The binder covers a patch on the MobA-like NTP transferase domain-containing protein from Chloroflexota where loops run between helices. This surface mixes exposed backbone, nonpolar side chains and charged groups.

Target sequence: MTKINFTSGIILSGGKSQRMNYPKAMLSWGDSILINYQIISLFNAGCSEVVVVTGKDHEVISKNIIKNNNLKLVYNSSYEKGKTTSIKSGLEKVSDISDTIMIIAVDQPRPPHIIKKLIEFHNNNNFDITYPIYKKRGGHPLIFAKKMLPELLKISENKKGIREIFNNQNFTHGKLDFASMIVRVDINTIEDYERAKLDFDNIEEISIE

Starting sequence of the 77-residue minibinder: MKEEIIKEILEVIDDPALKKLFKEIAEESKDAEELMFWIFIFAGGFPAIREKGIEVGKKYFKGFDEEKFLKKFRRRR

Here is the predicted structure of the unmutated complex.
Amino acid sequence: MTKINFTSGIILSGGKSQRMNYPKAMLSWGDSILINYQIISLFNAGCSEVVVVTGKDHEVISKNIIKNNNLKLVYNSSYEKGKTTSIKSGLEKVSDISDTIMIIAVDQPRPPHIIKKLIEFHNNNNFDITYPIYKKRGGHPLIFAKKMLPELLKISENKKGIREIFNNQNFTHGKLDFASMIVRVDINTIEDYERAKLDFDNIEEISIE
Amino acid sequence: MKEEIIKEILEVIDDPALKKLFKEIAEESKDAEELMFWIFIFAGGFPAIREKGIEVGKKYFKGFDEEKFLKKFRRRR
């Protein structure tokens, strides 16, 4: 029997955009908006399903998000209580047949080939936790084996969320080194957005085979 | 000038949720230059907004060019 790896990607889009008075999901990105780019990037990278978790800007996101039978849209009414509530909301909608869970924020755009390499690296090495690094610093997305689901469901804001899991020495970590800073790009301000667009376009042109 | 630009852009937005978002951002814009910057933030995902944005840019700004305008605004930020 051929093993089929079912990867579920969770895109977190529920946070407050306090430093950017504009919903990050709605930022223009290429010929699209950022949330739709992220969804397509995850599918093209090999995700079997995508779960988008919204909060503050649910109404405008839900009306402008692409339609796909393998896309689930989840509103987290507790989004103001912290990022861990959004992660848990997404985890609750992950398919029971999922083998691999990926978590990424909407403000962390990644080209599909980066994500695909990470998924392949994770699956080929049977790591518990996999993530990219650039110059020894960790990036995103974060990839988890299915066995990590109970630990992910236990995270809390007062224990620093996902960082709590990284302190556990019983889990194996896969760290994939990239020559590009793109794995550490986050968009928090309009200045970040303008800089990221320029850097992202240059990296896409150079990195495409 | 700002108010006229807002009115023209709203005419090409069909989605009520997107209209609401644009109105909120437009009302908070300091001036017409900042408003035009936000219009082009929308433009990449919505061709009709981009086309209208270029049209109103040419109408209300002497010598308007999208790339030059965005470079000028970026330097001020």

All structures and binding effects here come from computation rather than measurement. Each mutant is built on the best design so far, the incumbent, and compared with it. Edited positions always belong to the binder.

## Mutant 1: positions 23, 37 and 42

The edits are K to E at position 23, F to L at position 37 and F to Y at position 42. Their predicted effect on binding is strongly favorable.

The starting design cannot be placed reliably on the target, so there are no earlier contacts to compare. Now Y42, in binder helix 3, lies against target Y22, M26 and L27 and hydrogen-bonds to the backbone of target Y22 and P23. Binder L37 meets target I190, while E23 has no lasting partner. Tyrosine plausibly suits a site offering both nonpolar surface and polar backbone, but this mutant cannot apportion credit. All three edits enter the new incumbent.

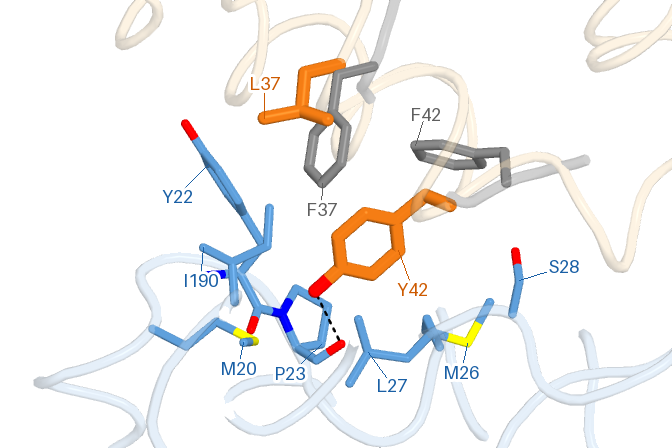
F to Y at position 42 and F to L at position 37 near target Y22, P23, M26 and I190, with old side chains gray, new ones orange and target residues blue. In every panel, a dashed line is a polar contact in that particular model; some don't hold up in repeat predictions, and the text doesn't count them.

## Mutant 2: position 25

I to M at position 25 is worth a look, because it hardly moves predicted binding.

Either nonpolar side chain rests against target Y22 from binder helix 2. Elsewhere, binder Y42 loses its hydrogen bonds and W38 leaves target Y22, while binder D15 gains a salt bridge to target K63 and binder L18 and L21 reach target V60. These shifts may cancel. The incumbent stays.

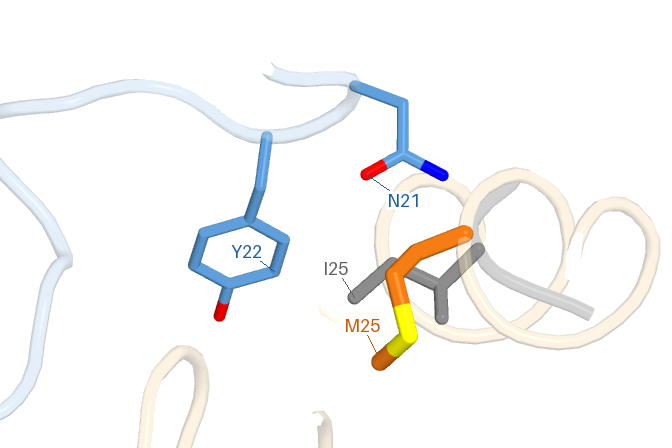
I to M at position 25, beside target N21 and Y22.

## Mutant 3: positions 70 and 73

Against the incumbent, L to H at position 70 and F to V at position 73 are predicted to leave binding about the same.

Both sit in helix 5. Position 70 has no persistent contact either way. The smaller V73 gives up the contact with target I190, which therefore seems dispensable, though a new hydrogen bond from binder E28 to target Y22 could compensate. Neither edit is kept.

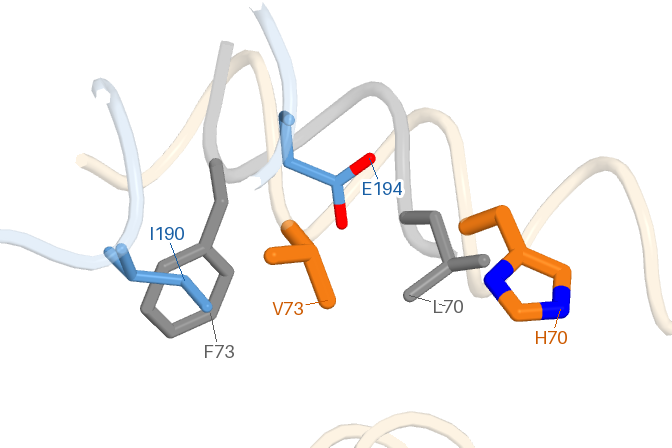
F to V at position 73 and L to H at position 70, with target I190 and E194.

## Mutant 4: positions 17 and 28

For A to E at position 17 with E to D at position 28, the computed effect is essentially null.

Binder E17 retains alanine's contacts with target E59 and V60 and reaches K63, but brings its negative charge close to that of E59. Binder D28 adds a hydrogen bond to target Y22. Repulsion may offset the gains, and the incumbent stands.

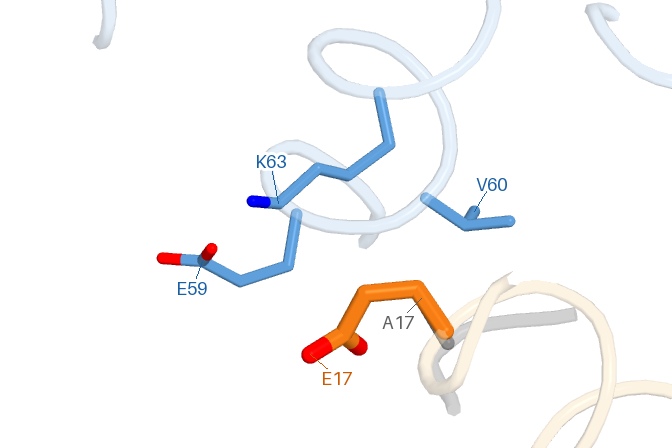
A to E at position 17, with target E59, V60 and K63.

## Mutant 5: position 37

L to Y at position 37 deserves attention, because it improves predicted binding.

Leucine only leans on target I190. Tyrosine keeps that contact and adds a hydrogen bond to target E194. The likely lesson is that a ring tipped with a hydroxyl can serve a nonpolar residue and its acidic neighbor at once. This mutant becomes the incumbent.

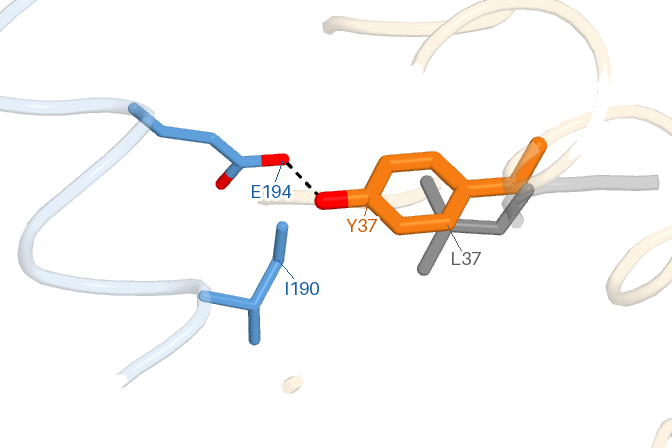
L to Y at position 37, with target I190 and E194.

## Mutant 6: positions 15, 41 and 74

D to A at position 15, I to V at position 41 and R to I at position 74 are predicted to make a far poorer binder.

In the incumbent, D15 touches target K63 and hydrogen-bonds to N64, I41 engages target S28, I190 and Y193, and R74 lies against target E194. The mutant has no dependable placement, so its contacts cannot explain the drop. Removing polar side chains that face polar partners is one possible cause. The edits are discarded.

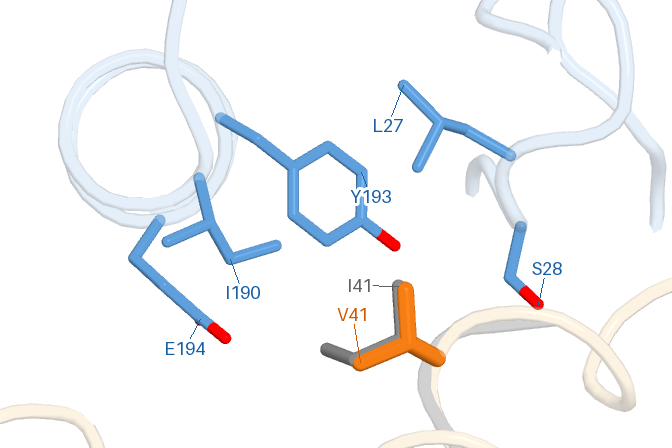
I to V at position 41, with target S28, I190 and Y193.

## Mutant 7: positions 21 and 41

For L to Y at position 21 with I to V at position 41, the modelled effect is strongly unfavorable.

Binder V41 preserves isoleucine's contacts. Binder L21, however, sat against target Y22, P23 and M26, whereas Y21 meets P23 and V60. Binder Y42 also loses its hydrogen bond to target P23. Suspicion falls on position 21, and the incumbent remains.

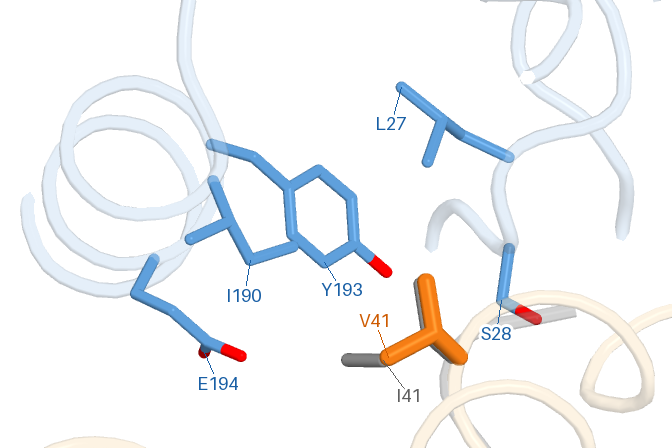
I to V at position 41, near target L27, S28, I190 and Y193.

## Mutant 8: position 41

I to V at position 41 alone is instructive, because it leaves predicted binding about where it was.

Both residues hydrogen-bond through their backbone to target S28 and touch target I190 and Y193. The shorter branched side chain appears sufficient, which points to the accompanying edits in mutants 6 and 7. The incumbent keeps I41.

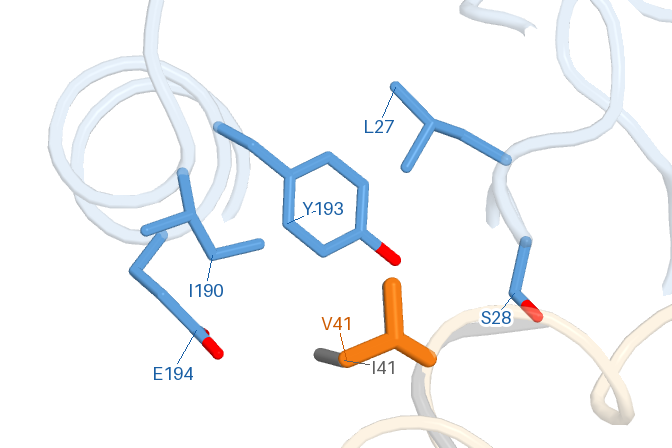
I to V at position 41, alongside target S28, I190 and Y193.

## Mutant 9: positions 24 and 43

Against the incumbent, E to R at position 24 and A to S at position 43 are expected to give a better binder.

Binder E24 only grazed target Y22. The longer R24 lies against it and hydrogen-bonds to the backbone of target N21, while binder E28 gains a hydrogen bond to target Y22. Position 43 bonds to target S28 through its backbone as before. The contacts suggest arginine, a good hydrogen-bond donor, as the cause, but neither edit is tested alone. Both are carried forward.

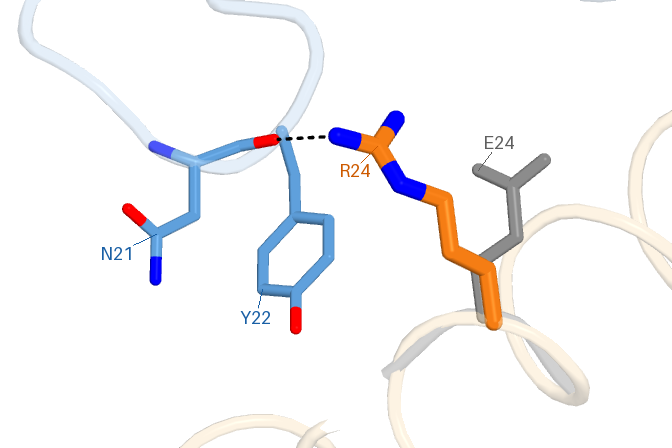
E to R at position 24, with target N21 and Y22.

## Mutant 10: positions 15, 28 and 46

The edits are D to A at position 15, E to R at position 28 and F to Y at position 46. Their predicted effect is strongly unfavorable.

Binder A15 loses touch with target K63 and N64. Binder R28 hydrogen-bonds to the backbone of target N21 instead of to Y22, and Y46 adds a bond to target N64. Binder Y42 loses its bond to target Y22. Alanine at position 15 has now accompanied two large drops, which is suggestive without isolating it. Nothing is kept.

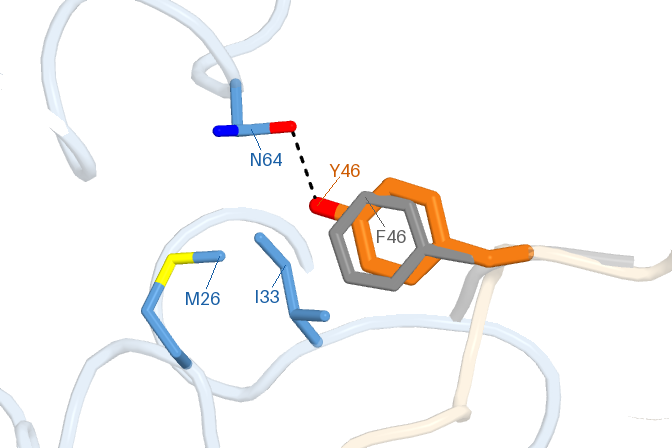
F to Y at position 46, with target M26, I33 and N64.

## Mutant 11: position 21

L to Y at position 21 alone merits a look, because it sharply impairs predicted binding.

Tyrosine gains a hydrogen bond to target D57 and touches V60, but abandons target Y22 and M26. Binder R24 stops resting on target Y22, and binder Y42 loses its bond to that residue. The ring seems too bulky for leucine's place, so a new hydrogen bond comes at its neighbors' expense. The incumbent keeps L21.

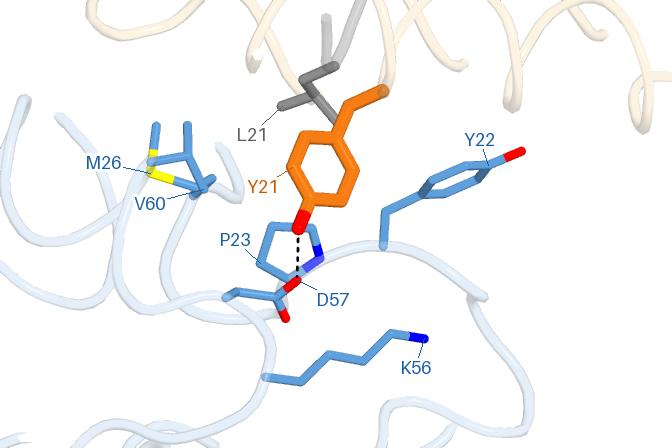
L to Y at position 21, with target Y22, P23, M26, D57 and V60.

## Mutant 12: positions 17, 38 and 46

A to L at position 17, W to L at position 38 and F to L at position 46 are predicted to leave a much poorer binder.

Binder W38 pressed against target Y22 and I190, which L38 merely brushes. Binder F46 covered target M26, I33 and N64, while L46 holds none of them. Binder L17 trades target V60 for K63. Lost aromatic surface is a plausible cause, though the edits are not separated. The incumbent stays.

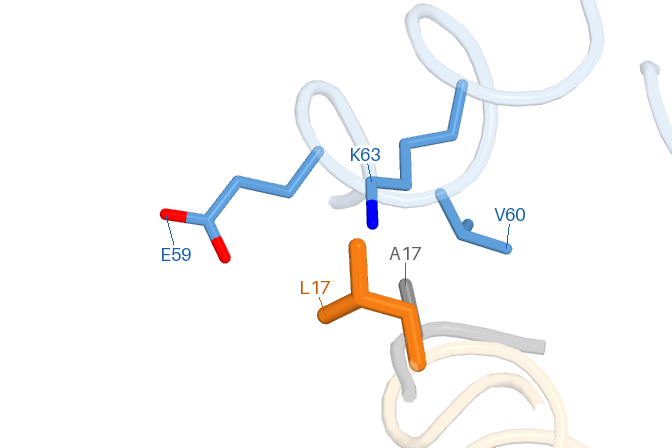
A to L at position 17, with target E59, V60 and K63.

## Mutant 13: positions 15, 17 and 24

For D to E at position 15, A to M at position 17 and R to K at position 24, the computed effect is roughly null.

Binder E15 reproduces aspartate's contacts with target K63 and N64, and M17 extends to target K63. Binder K24 stays on target Y22 but lacks the bond to target N21. Conserving charge and most contacts appears to be tolerated. The incumbent is unchanged.

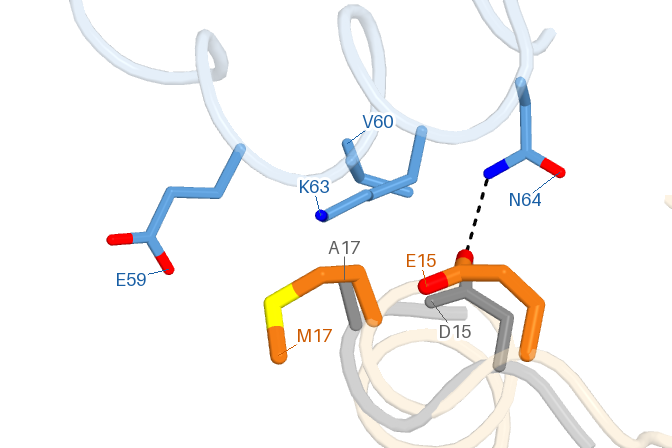
A to M at position 17 and D to E at position 15, with target E59, V60, K63 and N64.

## Mutant 14: positions 17 and 37

A to K at position 17 with Y to R at position 37 is worth examining, because it greatly weakens predicted binding.

Binder K17 adds a salt bridge to target E59. Binder R37 still touches target I190 but loses the hydrogen bond to E194, despite its complementary charge. That loss may contribute, although the contacts do not explain so large a drop. Both edits are set aside.

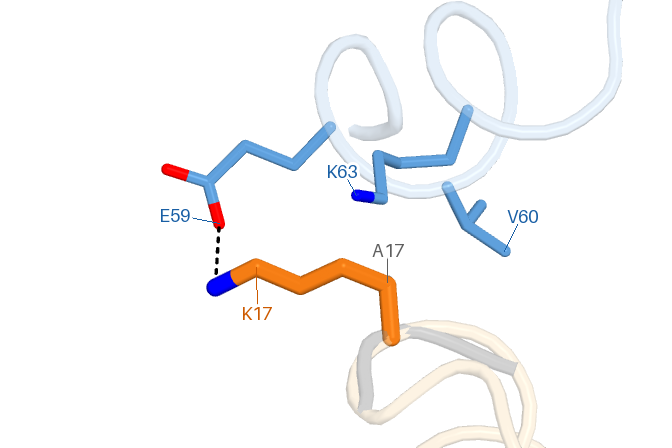
A to K at position 17, with target E59, V60 and K63.

## Mutant 15: position 42

Against the incumbent, Y to F at position 42 is predicted to give a poorer binder.

This reversal removes only a hydroxyl. The ring still meets target Y22, M26 and L27, but no longer touches P23 or hydrogen-bonds to the target backbone. The hydroxyl therefore appears useful, probably through those bonds, although mutant 2 lost them without a net cost. Y42 stays.

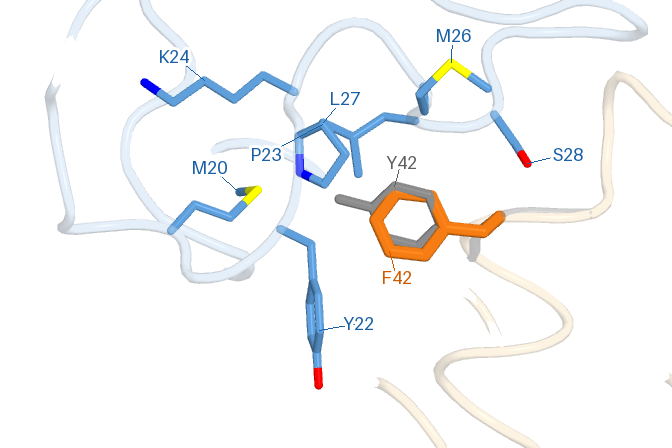
Y to F at position 42, with target Y22, P23, M26 and L27.

## Mutant 16: positions 17, 41 and 42

The edits are A to Y at position 17, I to Q at position 41 and Y to I at position 42. Their modelled effect is strongly unfavorable.

Binder I42 has no hydrogen bonds to the target and touches only its Y22. Binder Q41 gains bonds to target Y193 and K197 but leaves I190, while binder Y17 keeps alanine's partners. Losing Y42 probably matters, given mutant 15, though the other edits may add to the cost. The incumbent holds.

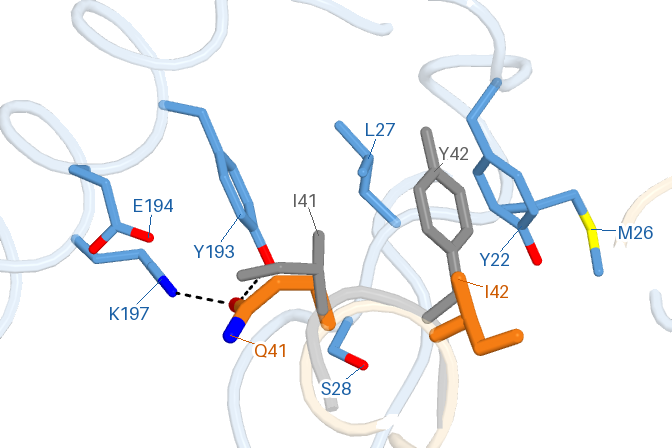
I to Q at position 41 and Y to I at position 42, with target Y22, S28, Y193 and K197.

## Mutant 17: positions 40 and 45

F to L at position 40 with G to N at position 45 repays a look, because it severely impairs predicted binding.

Binder F40 only skimmed target S28, and L40 loses that touch. Binder G45 lay lightly against target S28, D31, S32 and I33, of which N45 retains only I33. Such faint contacts explain little. Glycine may permit a close approach or a loop shape that asparagine disturbs, which would fit binder L21 and R24 slipping off target Y22. Neither edit is kept.

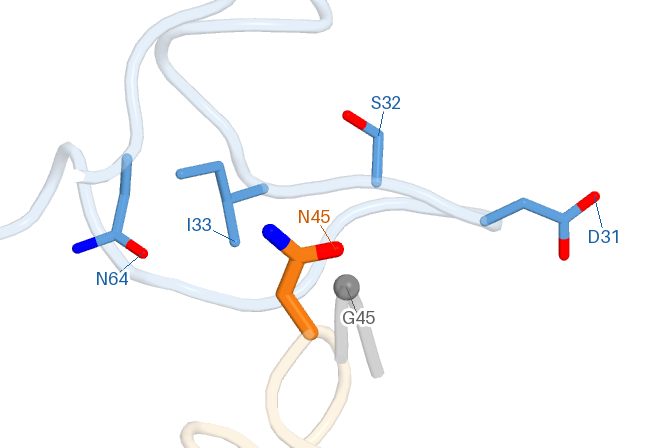
G to N at position 45, with target D31, S32, I33 and N64.

## What the target wants

The best design overall is mutant 9, predicted to bind far better than the start. It carries E23, R24, Y37, Y42 and S43.

Final sequence: MKEEIIKEILEVIDDPALKKLFERIAEESKDAEELMYWIFIYSGGFPAIREKGIEVGKKYFKGFDEEKFLKKFRRRR

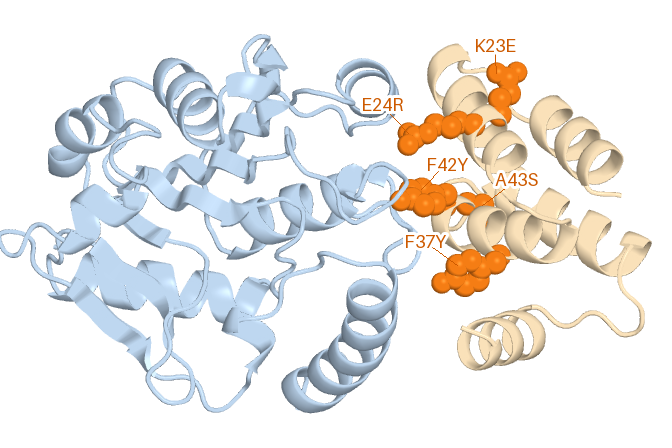
The whole final complex, with the target pale blue, the binder pale orange and side chains that differ from the start as orange spheres.

On binder helix 3, the predictions favor tyrosines that combine packing with hydrogen bonding: Y42 at the target's Y22 and P23, and Y37 at its I190 and E194. Single edits support both. Binder W38 spans target Y22 and I190, while the backbone of positions 41, 43 and 44 holds target S28. Isoleucine or valine serves at position 41.

On helix 2, they favor leucine at position 21 and accept isoleucine or methionine at 25. Evidence from combined edits, which is less certain, supports a long basic residue at 24 alongside serine at 43, an acidic residue at 15, and aromatic rings at 38 and 46, the latter covering target M26 and I33.

The predictions argue against tyrosine at position 21 and against removing the hydroxyl at 42. They also suggest caution with alanine at 15, arginine at 37, leucine at 38 and 46, and replacing F40 and G45 together. Extra polar contacts at the rim are not expected to rescue a design that loosens its hold around target Y22.